# Mutating a minibinder against an oxidized purine nucleoside triphosphate hydrolase

The binder covers a surface of strands and loops on an oxidized purine nucleoside triphosphate hydrolase from the Patescibacteria group. Aromatic and methionine side chains lie there among charged residues, and the 69-residue minibinder meets them with its second and third helices and its terminal loop.

Target sequence: MQEEKVLFKATVCIPIKDGQVLLGMKTRKIGMGCWNGYGGGVDEGETIAECAIRELEEEVGLKAKFDDLEKVAIVDFHNEKSDGSMFVSRVHFFLVKDWIGEPTETEDGAMVTPTFFDLTDLPYDKMMPADREFFPLILNGKKVLVESHYTPYQKELKREVKIQEVEELPEE

Starting binder sequence: MDEELEERYSKMTAEERHAEFRKIVRKIVKNAKSPEEALRLLKEEEPVVDVILPLDDKEGELDDPEDYF

Co-folded model of the target and the binder:
């Protein structure tokens, strides 16, 4: 049995302060119509943490320091492409506990309406299917390794999300 | 009523539909008195949003890993 290779590394930042979580509405590409955290792909030559900080500023205008980041999940998204082939995205999720600046939208409107939600009132029914499974854990002080399998365009989960709680997360 | 919405949006390009979706979301969130009210109003708007953003508009063009962000 051939092991699938990770083709893409990315980060997602979830700003959290005073019992509230900042999410934005995605309006384009995979996941449009859902509330999401802020992230993107790791550039050549940058670390995972550097990517998290860079993408947070690019996507919502918030400036954070390394010490403001808390690693909370590594999620392998096994994605089926429209032609039936597969690729894996390994996404590192961070809670961001402090920052400078106010939430802003990008000019292209890819993410709009940055909104602070109470931790007890997240919009799970309009979040990505796998996120619904592990966000409650990472927002409740857990660290997790997650394996998810999606149909094309992340429309539906192909099977149960596998979650393993851990004491510490690997750096990569 | 749904037939009128479907006819209206069937004449729009994908880009125009995405712009219309952004307008709806921005208006609701800006005018809502709380995040809870915003979510309620967005849920009430789902029938219109589902017509604007049908599931198939993005398939064939979104096969690269970067399209997931």
């Amino acid at each position: 049995m051939q092991e699938e290779k990770v083709l893409f590394k990315a980060t997602v930042c979830i700003p959290i302060k005073d019992g509230q979580v900042l999410l934005g509405m995605k309006t384009r590409k995979i996941g449009m119509g859902c509330w999401n955290g802020y992230g993107g792909g790791v550039d050549e030559g940058e670390t995972i943490a550097e990517c998290a900080i860079r993408e947070l500023e690019e996507e919502v205008g918030l400036k954070a320091k390394f010490d403001d980041l808390e690693k909370v999940a590594i999620v392998d998204f096994h994605n089926e492409k429209s032609d039936g082939s597969m690729f894996v995205s390994r996404v590192h999720f961070f809670l961001v506990k402090d920052w400078i600046g106010e939430p802003t939208e990008t000019e292209d409107g890819a993410m709009v309406t940055p909104t602070f939600f109470d931790l007890t009132d997240l919009p799970y029914d309009k979040m990505m299917p796998a996120d619904r499974e592990f966000f409650p854990l990472i927002l409740n002080g857990k660290k997790v390794l997650v394996e998810s399998h999606y149909t094309p365009y992340q429309k539906e989960l192909k099977r149960e999300v596998k979650i393993q709680e851990v004491e510490e997360l690997p750096e990569e | 009523m749904d037939e009128e919405l479907e006819e209206r949006y069937s004449k729009m390009t994908a880009e125009e539909r995405h712009a219309e979706f952004r307008k709806i979301v921005r208006k609701i969130v800006k005018n809502a008195k709380s995040p809870e009210e915003a979510l309620r109003l967005l849920k009430e708007e789902e029938p219109v949003v589902d017509v604007i953003l049908p599931l198939d508009d993005k398939e064939g063009e979104l096969d690269d890993p970067e399209d997931y962000f």

All structures and changes in binding described here are computed from predicted interfaces, and none is measured. Each candidate carries mutations to the working design, the best binder so far, and is compared with it.

## Lysine 43 to leucine

Problem: What follows from changing lysine 43 to leucine in the binder's third helix?

Solution: The candidate is inferior by the score, so the starting binder stays. Lys43 only grazes target Asp125, whereas leucine rests against target Asp125 and Lys126. However, binder Leu39 trades target Trp35 and Phe117 for Lys126, and binder Phe21 leaves target Met25. These lost hydrophobic contacts may outweigh the gains.

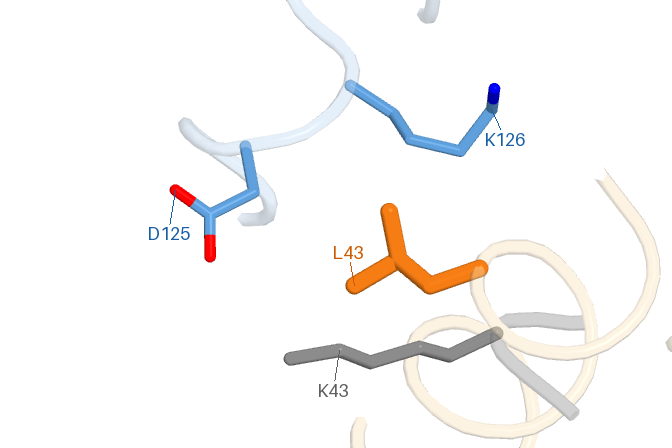
Lysine 43 to leucine beside target Asp125 and Lys126, with the old side chain gray, the new one orange and target residues blue. Only one of the repeated predictions is pictured each time, with dashes for its possible hydrogen bonds; a bond that most other predictions lack is treated as absent in the text.

## Glutamate 36 to lysine, leucine 39 to threonine, lysine 43 to leucine

Problem: How does the third helix fare with glutamate 36 to lysine, leucine 39 to threonine and lysine 43 to leucine together?

Solution: The combination is computed to be favorable and becomes the working design. Glu36 sits near target Asp118 and Asp121, so lysine plausibly relieves repulsion, although it hardly reaches Asp121. Leu39 lies against target Trp35, Phe117 and Pro123; threonine keeps Pro123 and hydrogen-bonds to Trp35. Leu43 again meets target Asp125 and Lys126. Since it is unfavorable alone, its companions probably matter, but neither can be credited separately.

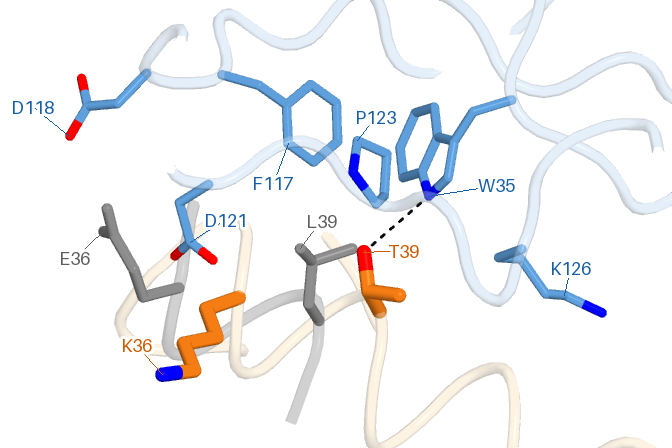
Leucine 39 to threonine and glutamate 36 to lysine, with target Trp35, Phe117, Asp118, Asp121 and Pro123.

## Lysine 58 to proline

Problem: Does lysine 58 to proline, late in the third helix, make a difference?

Solution: The score is essentially unchanged, and Lys58 stays. Neither side chain holds a lasting contact with the target, which may explain the indifference.

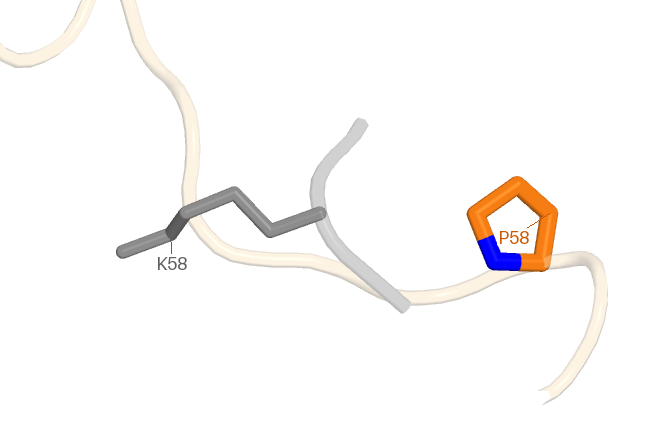
Lysine 58 to proline, with the old binder overlaid on the new pose and no target residue near enough to draw.

## Leucine 42 to isoleucine, leucine 55 to histidine, proline 65 to valine

Problem: What comes of leucine 42 to isoleucine and leucine 55 to histidine in the third helix, plus proline 65 to valine in the loop?

Solution: This set is computed to be unfavorable and is dropped. Ile42 adds target Met25 to leucine's contact with target Trp35. His55 settles against target Lys155, which leucine only brushes, and Val65 keeps proline's partners, target Phe8 and Phe87. Elsewhere, binder Val25 loses target Val112 and binder Leu43 loses target Asp125. The contacts do not reveal which mutation is costly.

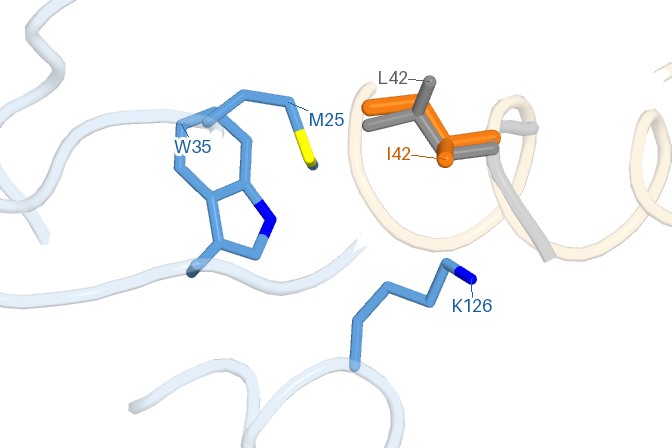
Leucine 42 to isoleucine near target Met25, Trp35 and Lys126.

## Leucine 42 to phenylalanine

Problem: How does leucine 42 to phenylalanine compare?

Solution: Superior by the score, this candidate becomes the working design. Leucine touches only target Trp35, while the ring spans target Met25, Trp35 and Lys126. A broad, flat side chain probably fills this patch more fully than leucine or isoleucine. Binder Glu46 also gains a salt bridge to target Lys155. The improvement comes despite binder Thr39 losing its hydrogen bond and binder Pro35 leaving target Thr115 and Phe117.

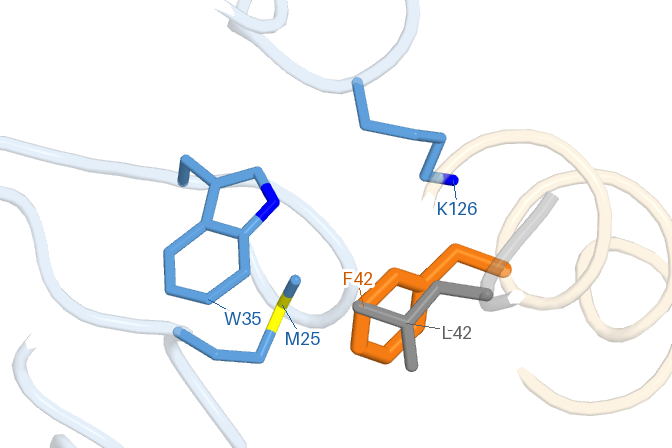
Leucine 42 to phenylalanine with target Met25, Trp35 and Lys126.

## Proline 35 to lysine

Problem: What is the effect of proline 35 to lysine, early in the third helix?

Solution: The mutation is computed to be favorable and is carried forward. Pro35 has no stable partner by now. Lysine hydrogen-bonds to the backbone of target Phe116 and lies against target Phe117. Its long carbon chain and terminal amine seem suited to reaching this strand, even though the bridge from binder Glu46 to target Lys155 disappears.

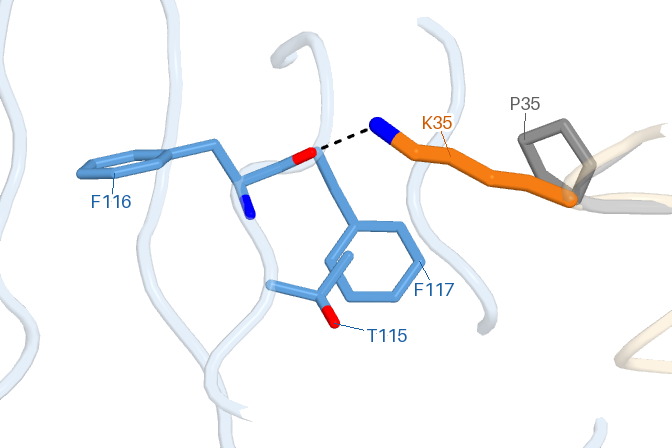
Proline 35 to lysine beside target Thr115, Phe116 and Phe117.

## Phenylalanine 69 to isoleucine

Problem: What happens with phenylalanine 69 to isoleucine at the binder's C-terminus?

Solution: The two are about level by the score, so Phe69 stays. Both residues contact target Phe8 and Ala10 and make a backbone hydrogen bond to target Lys26. Isoleucine gives up target Ser89 and Val91 but gains Gly40. This site apparently accepts a nonpolar side chain without a ring.

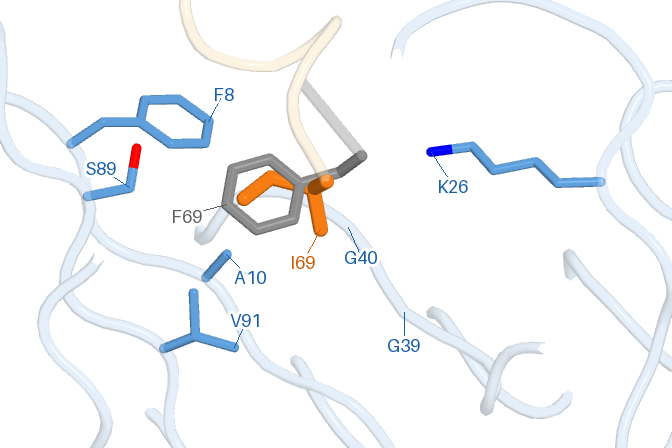
Phenylalanine 69 to isoleucine among target Phe8, Ala10, Lys26, Gly40, Ser89 and Val91.

## Glutamate 3 to proline, glutamate 6 to leucine, proline 54 to valine

Problem: How do glutamate 3 to proline and glutamate 6 to leucine in the first helix fare alongside proline 54 to valine in the third?

Solution: They are computed to be roughly neutral, and none is kept. Binder positions 3 and 6 have no regular target contact before or after. Val54 only skims target Tyr153, against which proline rests, and this weaker contact carries no evident cost.

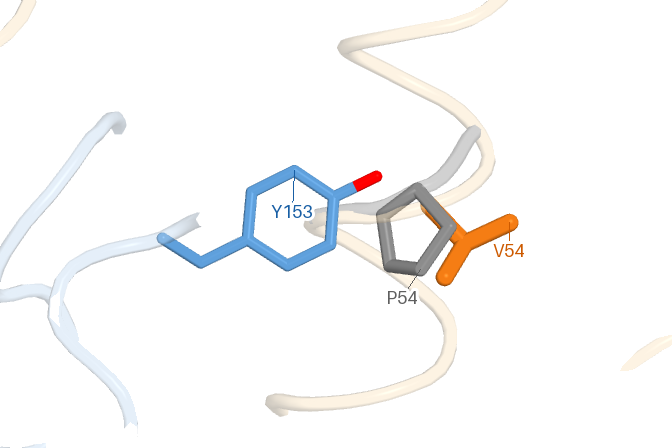
Proline 54 to valine next to target Tyr153.

## Proline 54 to valine

Problem: What does proline 54 to valine do alone?

Solution: Again the score hardly moves, and proline remains. Here valine rests on target Tyr153 as proline does, suggesting that either small nonpolar side chain can serve.

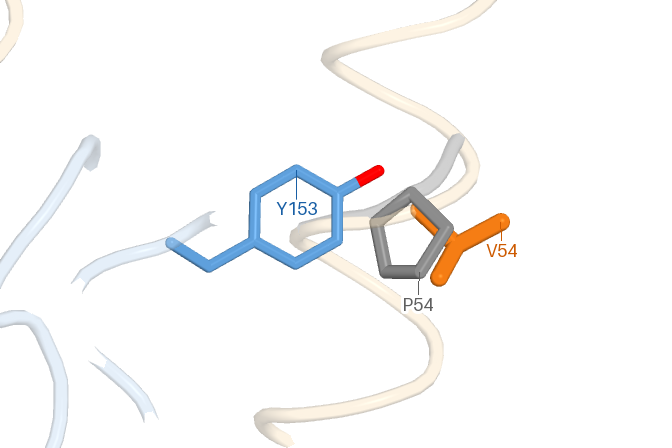
Proline 54 to valine as a single mutation, with target Tyr153.

## Phenylalanine 21 to tyrosine, arginine 26 to glycine, aspartate 67 to serine

Problem: What results from phenylalanine 21 to tyrosine and arginine 26 to glycine in the second helix, with aspartate 67 to serine in the loop?

Solution: The candidate is far inferior by the score and is discarded. No reliable binding arrangement is predicted, so only the old contacts can be read. Phe21 lies against target Thr27, Met32 and Gly33. Arg26 pairs with target Glu105 and touches Val112. Asp67 forms a salt bridge to target Lys29 and a backbone hydrogen bond with Ile30. An added hydroxyl, a helix loosened by glycine or a lost charge pair could each contribute.

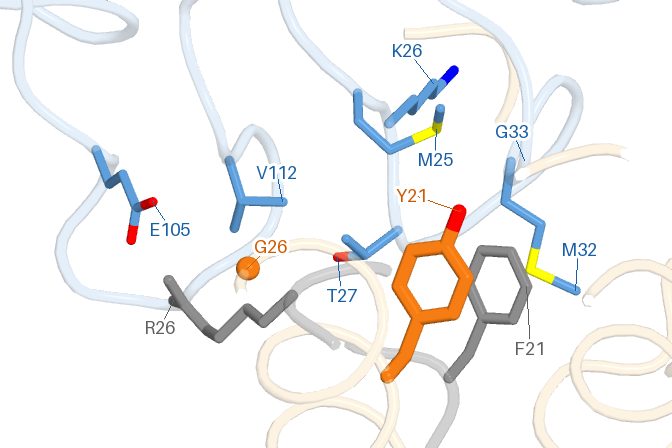
Phenylalanine 21 to tyrosine and arginine 26 to glycine, with target Thr27, Met32, Gly33, Glu105 and Val112.

## Arginine 26 to lysine

Problem: Does arginine 26 to lysine alter the prediction?

Solution: It is computed to make little difference, and arginine stays. Lysine, also long and positive, preserves the salt bridge to target Glu105 and the contact with target Val112.

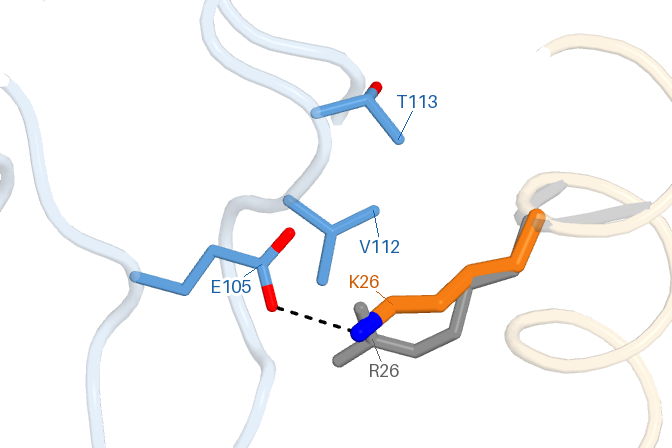
Arginine 26 to lysine near target Glu105, Val112 and Thr113.

## Valine 25 to leucine, arginine 26 to valine, glutamate 61 to threonine

Problem: How do valine 25 to leucine and arginine 26 to valine in the second helix combine with glutamate 61 to threonine in the loop?

Solution: The result is inferior by the score and is set aside. Leu25 keeps target Met25 but exchanges Val112 for Thr27. Val26 retains target Val112 without the bridge to Glu105, and position 61 stays at the fringe of target Lys29. The larger leucine may fit less well, or valine may suit the helix poorly, but neither is tested alone.

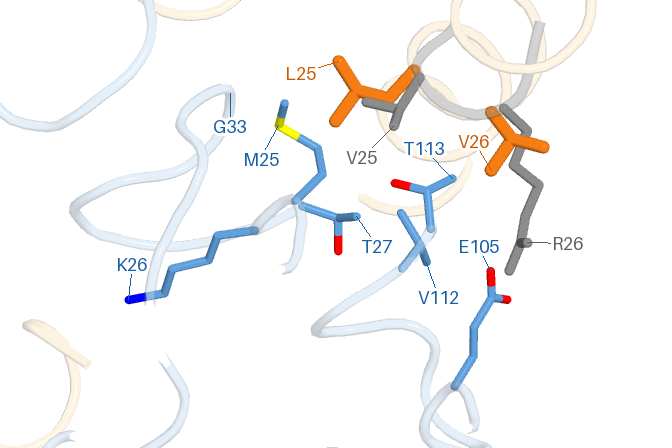
Valine 25 to leucine and arginine 26 to valine, with target Met25, Thr27, Glu105 and Val112.

## Arginine 26 to glutamate

Problem: What does reversing the charge, arginine 26 to glutamate, do?

Solution: The candidate is comparable by the score, and Arg26 is retained. Glutamate keeps neither target Glu105 nor Val112 as a partner. The salt bridge therefore seems dispensable, and its loss alone is unlikely to explain the glycine and valine candidates.

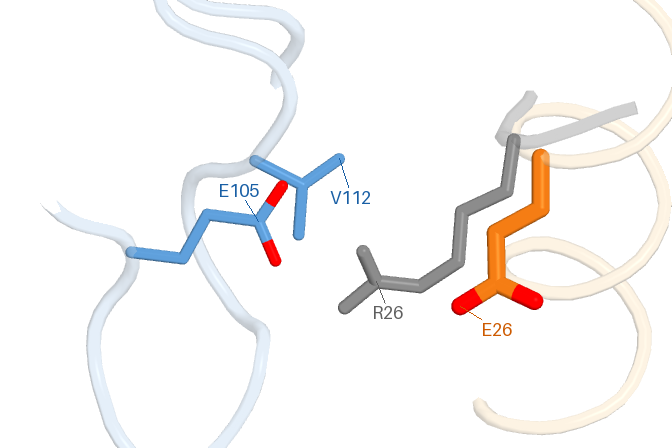
Arginine 26 to glutamate with target Glu105 and Val112.

## Phenylalanine 21 to tyrosine, leucine 43 to arginine, phenylalanine 69 to arginine

Problem: What is predicted for phenylalanine 21 to tyrosine, leucine 43 to arginine and phenylalanine 69 to arginine together?

Solution: The trio is computed to be strongly unfavorable and is not adopted. Tyr21 keeps target Thr27 and Met32 and hydrogen-bonds to the Gly33 backbone. Arg43 swaps contact with target Lys126 for a salt bridge to Asp125. Arg69 leaves target Phe8, Ala10, Lys26, Ser89 and Val91, bonding instead with Asp131 and Gln154. Binder Phe42 also loses target Trp35. The new polar bonds probably cannot repay the lost hydrophobic packing, though Tyr21, present in both large declines, is also suspect.

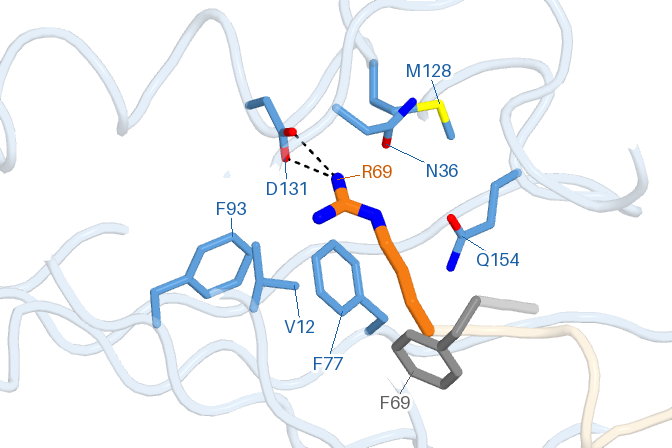
Phenylalanine 69 to arginine, with target residues including Phe77, Phe93, Asp131 and Gln154.

## Arginine 26 to tyrosine

Problem: How does arginine 26 to tyrosine fare?

Solution: The score shows no clear change, so the working design stands. Tyrosine replaces the salt bridge with a hydrogen bond to target Glu105, keeps target Val112 and adds Thr113. The extra contact brings no apparent benefit, consistent with a tolerant position.

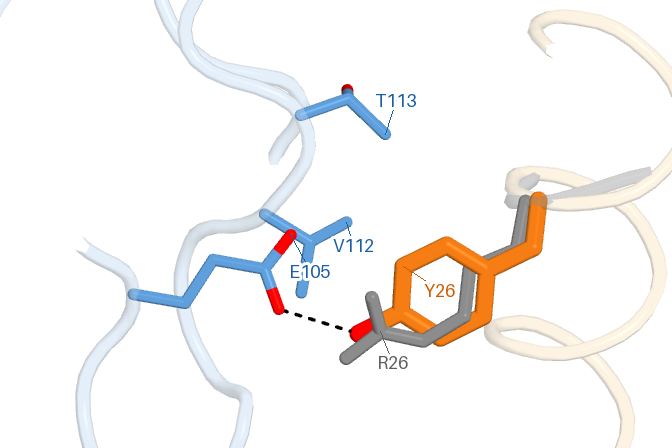
Arginine 26 to tyrosine beside target Glu105, Val112 and Thr113.

## The resulting design

The best design carries proline 35 to lysine, glutamate 36 to lysine, leucine 39 to threonine, leucine 42 to phenylalanine and lysine 43 to leucine. It is far superior to the start by the score, and its interface is predicted with confidence.

Final binder sequence: MDEELEERYSKMTAEERHAEFRKIVRKIVKNAKSKKEATRLFLEEEPVVDVILPLDDKEGELDDPEDYF

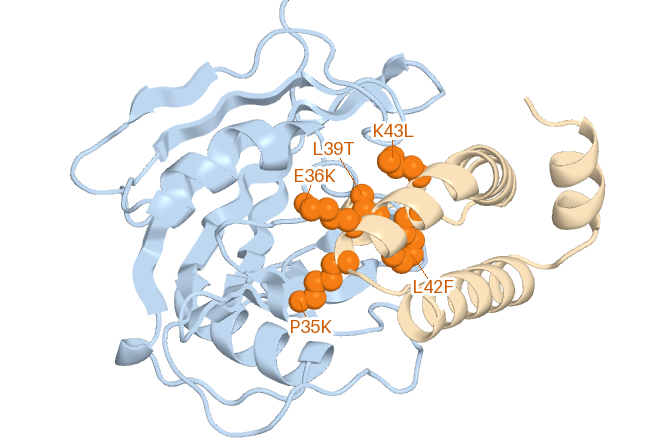
The final complex, with the target pale blue, the binder pale orange and side chains that differ from the start as orange spheres.

## What this target wants

The predictions favor a large aromatic side chain at binder position 42, across target Met25, Trp35 and Lys126, and lysine at binder position 35, reaching target Phe116 and Phe117. These are the two gains traced to single mutations. Binder Lys36, Thr39 and Leu43 are supported only as a group, which removes a negative charge from beside the target's aspartates.

The modelled interface also rests on binder Phe21 and Val25 over the target's Met25, Thr27 and Met32 region, and on the terminal loop. There, binder Asp67 pairs with target Lys29, binder Tyr68 (never varied) lies against target Ile30 and Phe87, and position 69 accepts phenylalanine or isoleucine beside target Phe8 and Ala10. Position 26 tolerates arginine, lysine, glutamate or tyrosine, and the mutations tried at 3, 6, 54 and 58 matter little.

The predictions argue against Leu43 alone in the starting binder and against trading nonpolar packing for charge pairs. Tyrosine at 21, glycine or valine at 26, serine at 67 and arginine at 43 or 69 also warrant caution, although each appears only in unfavorable combinations where its own share is unknown.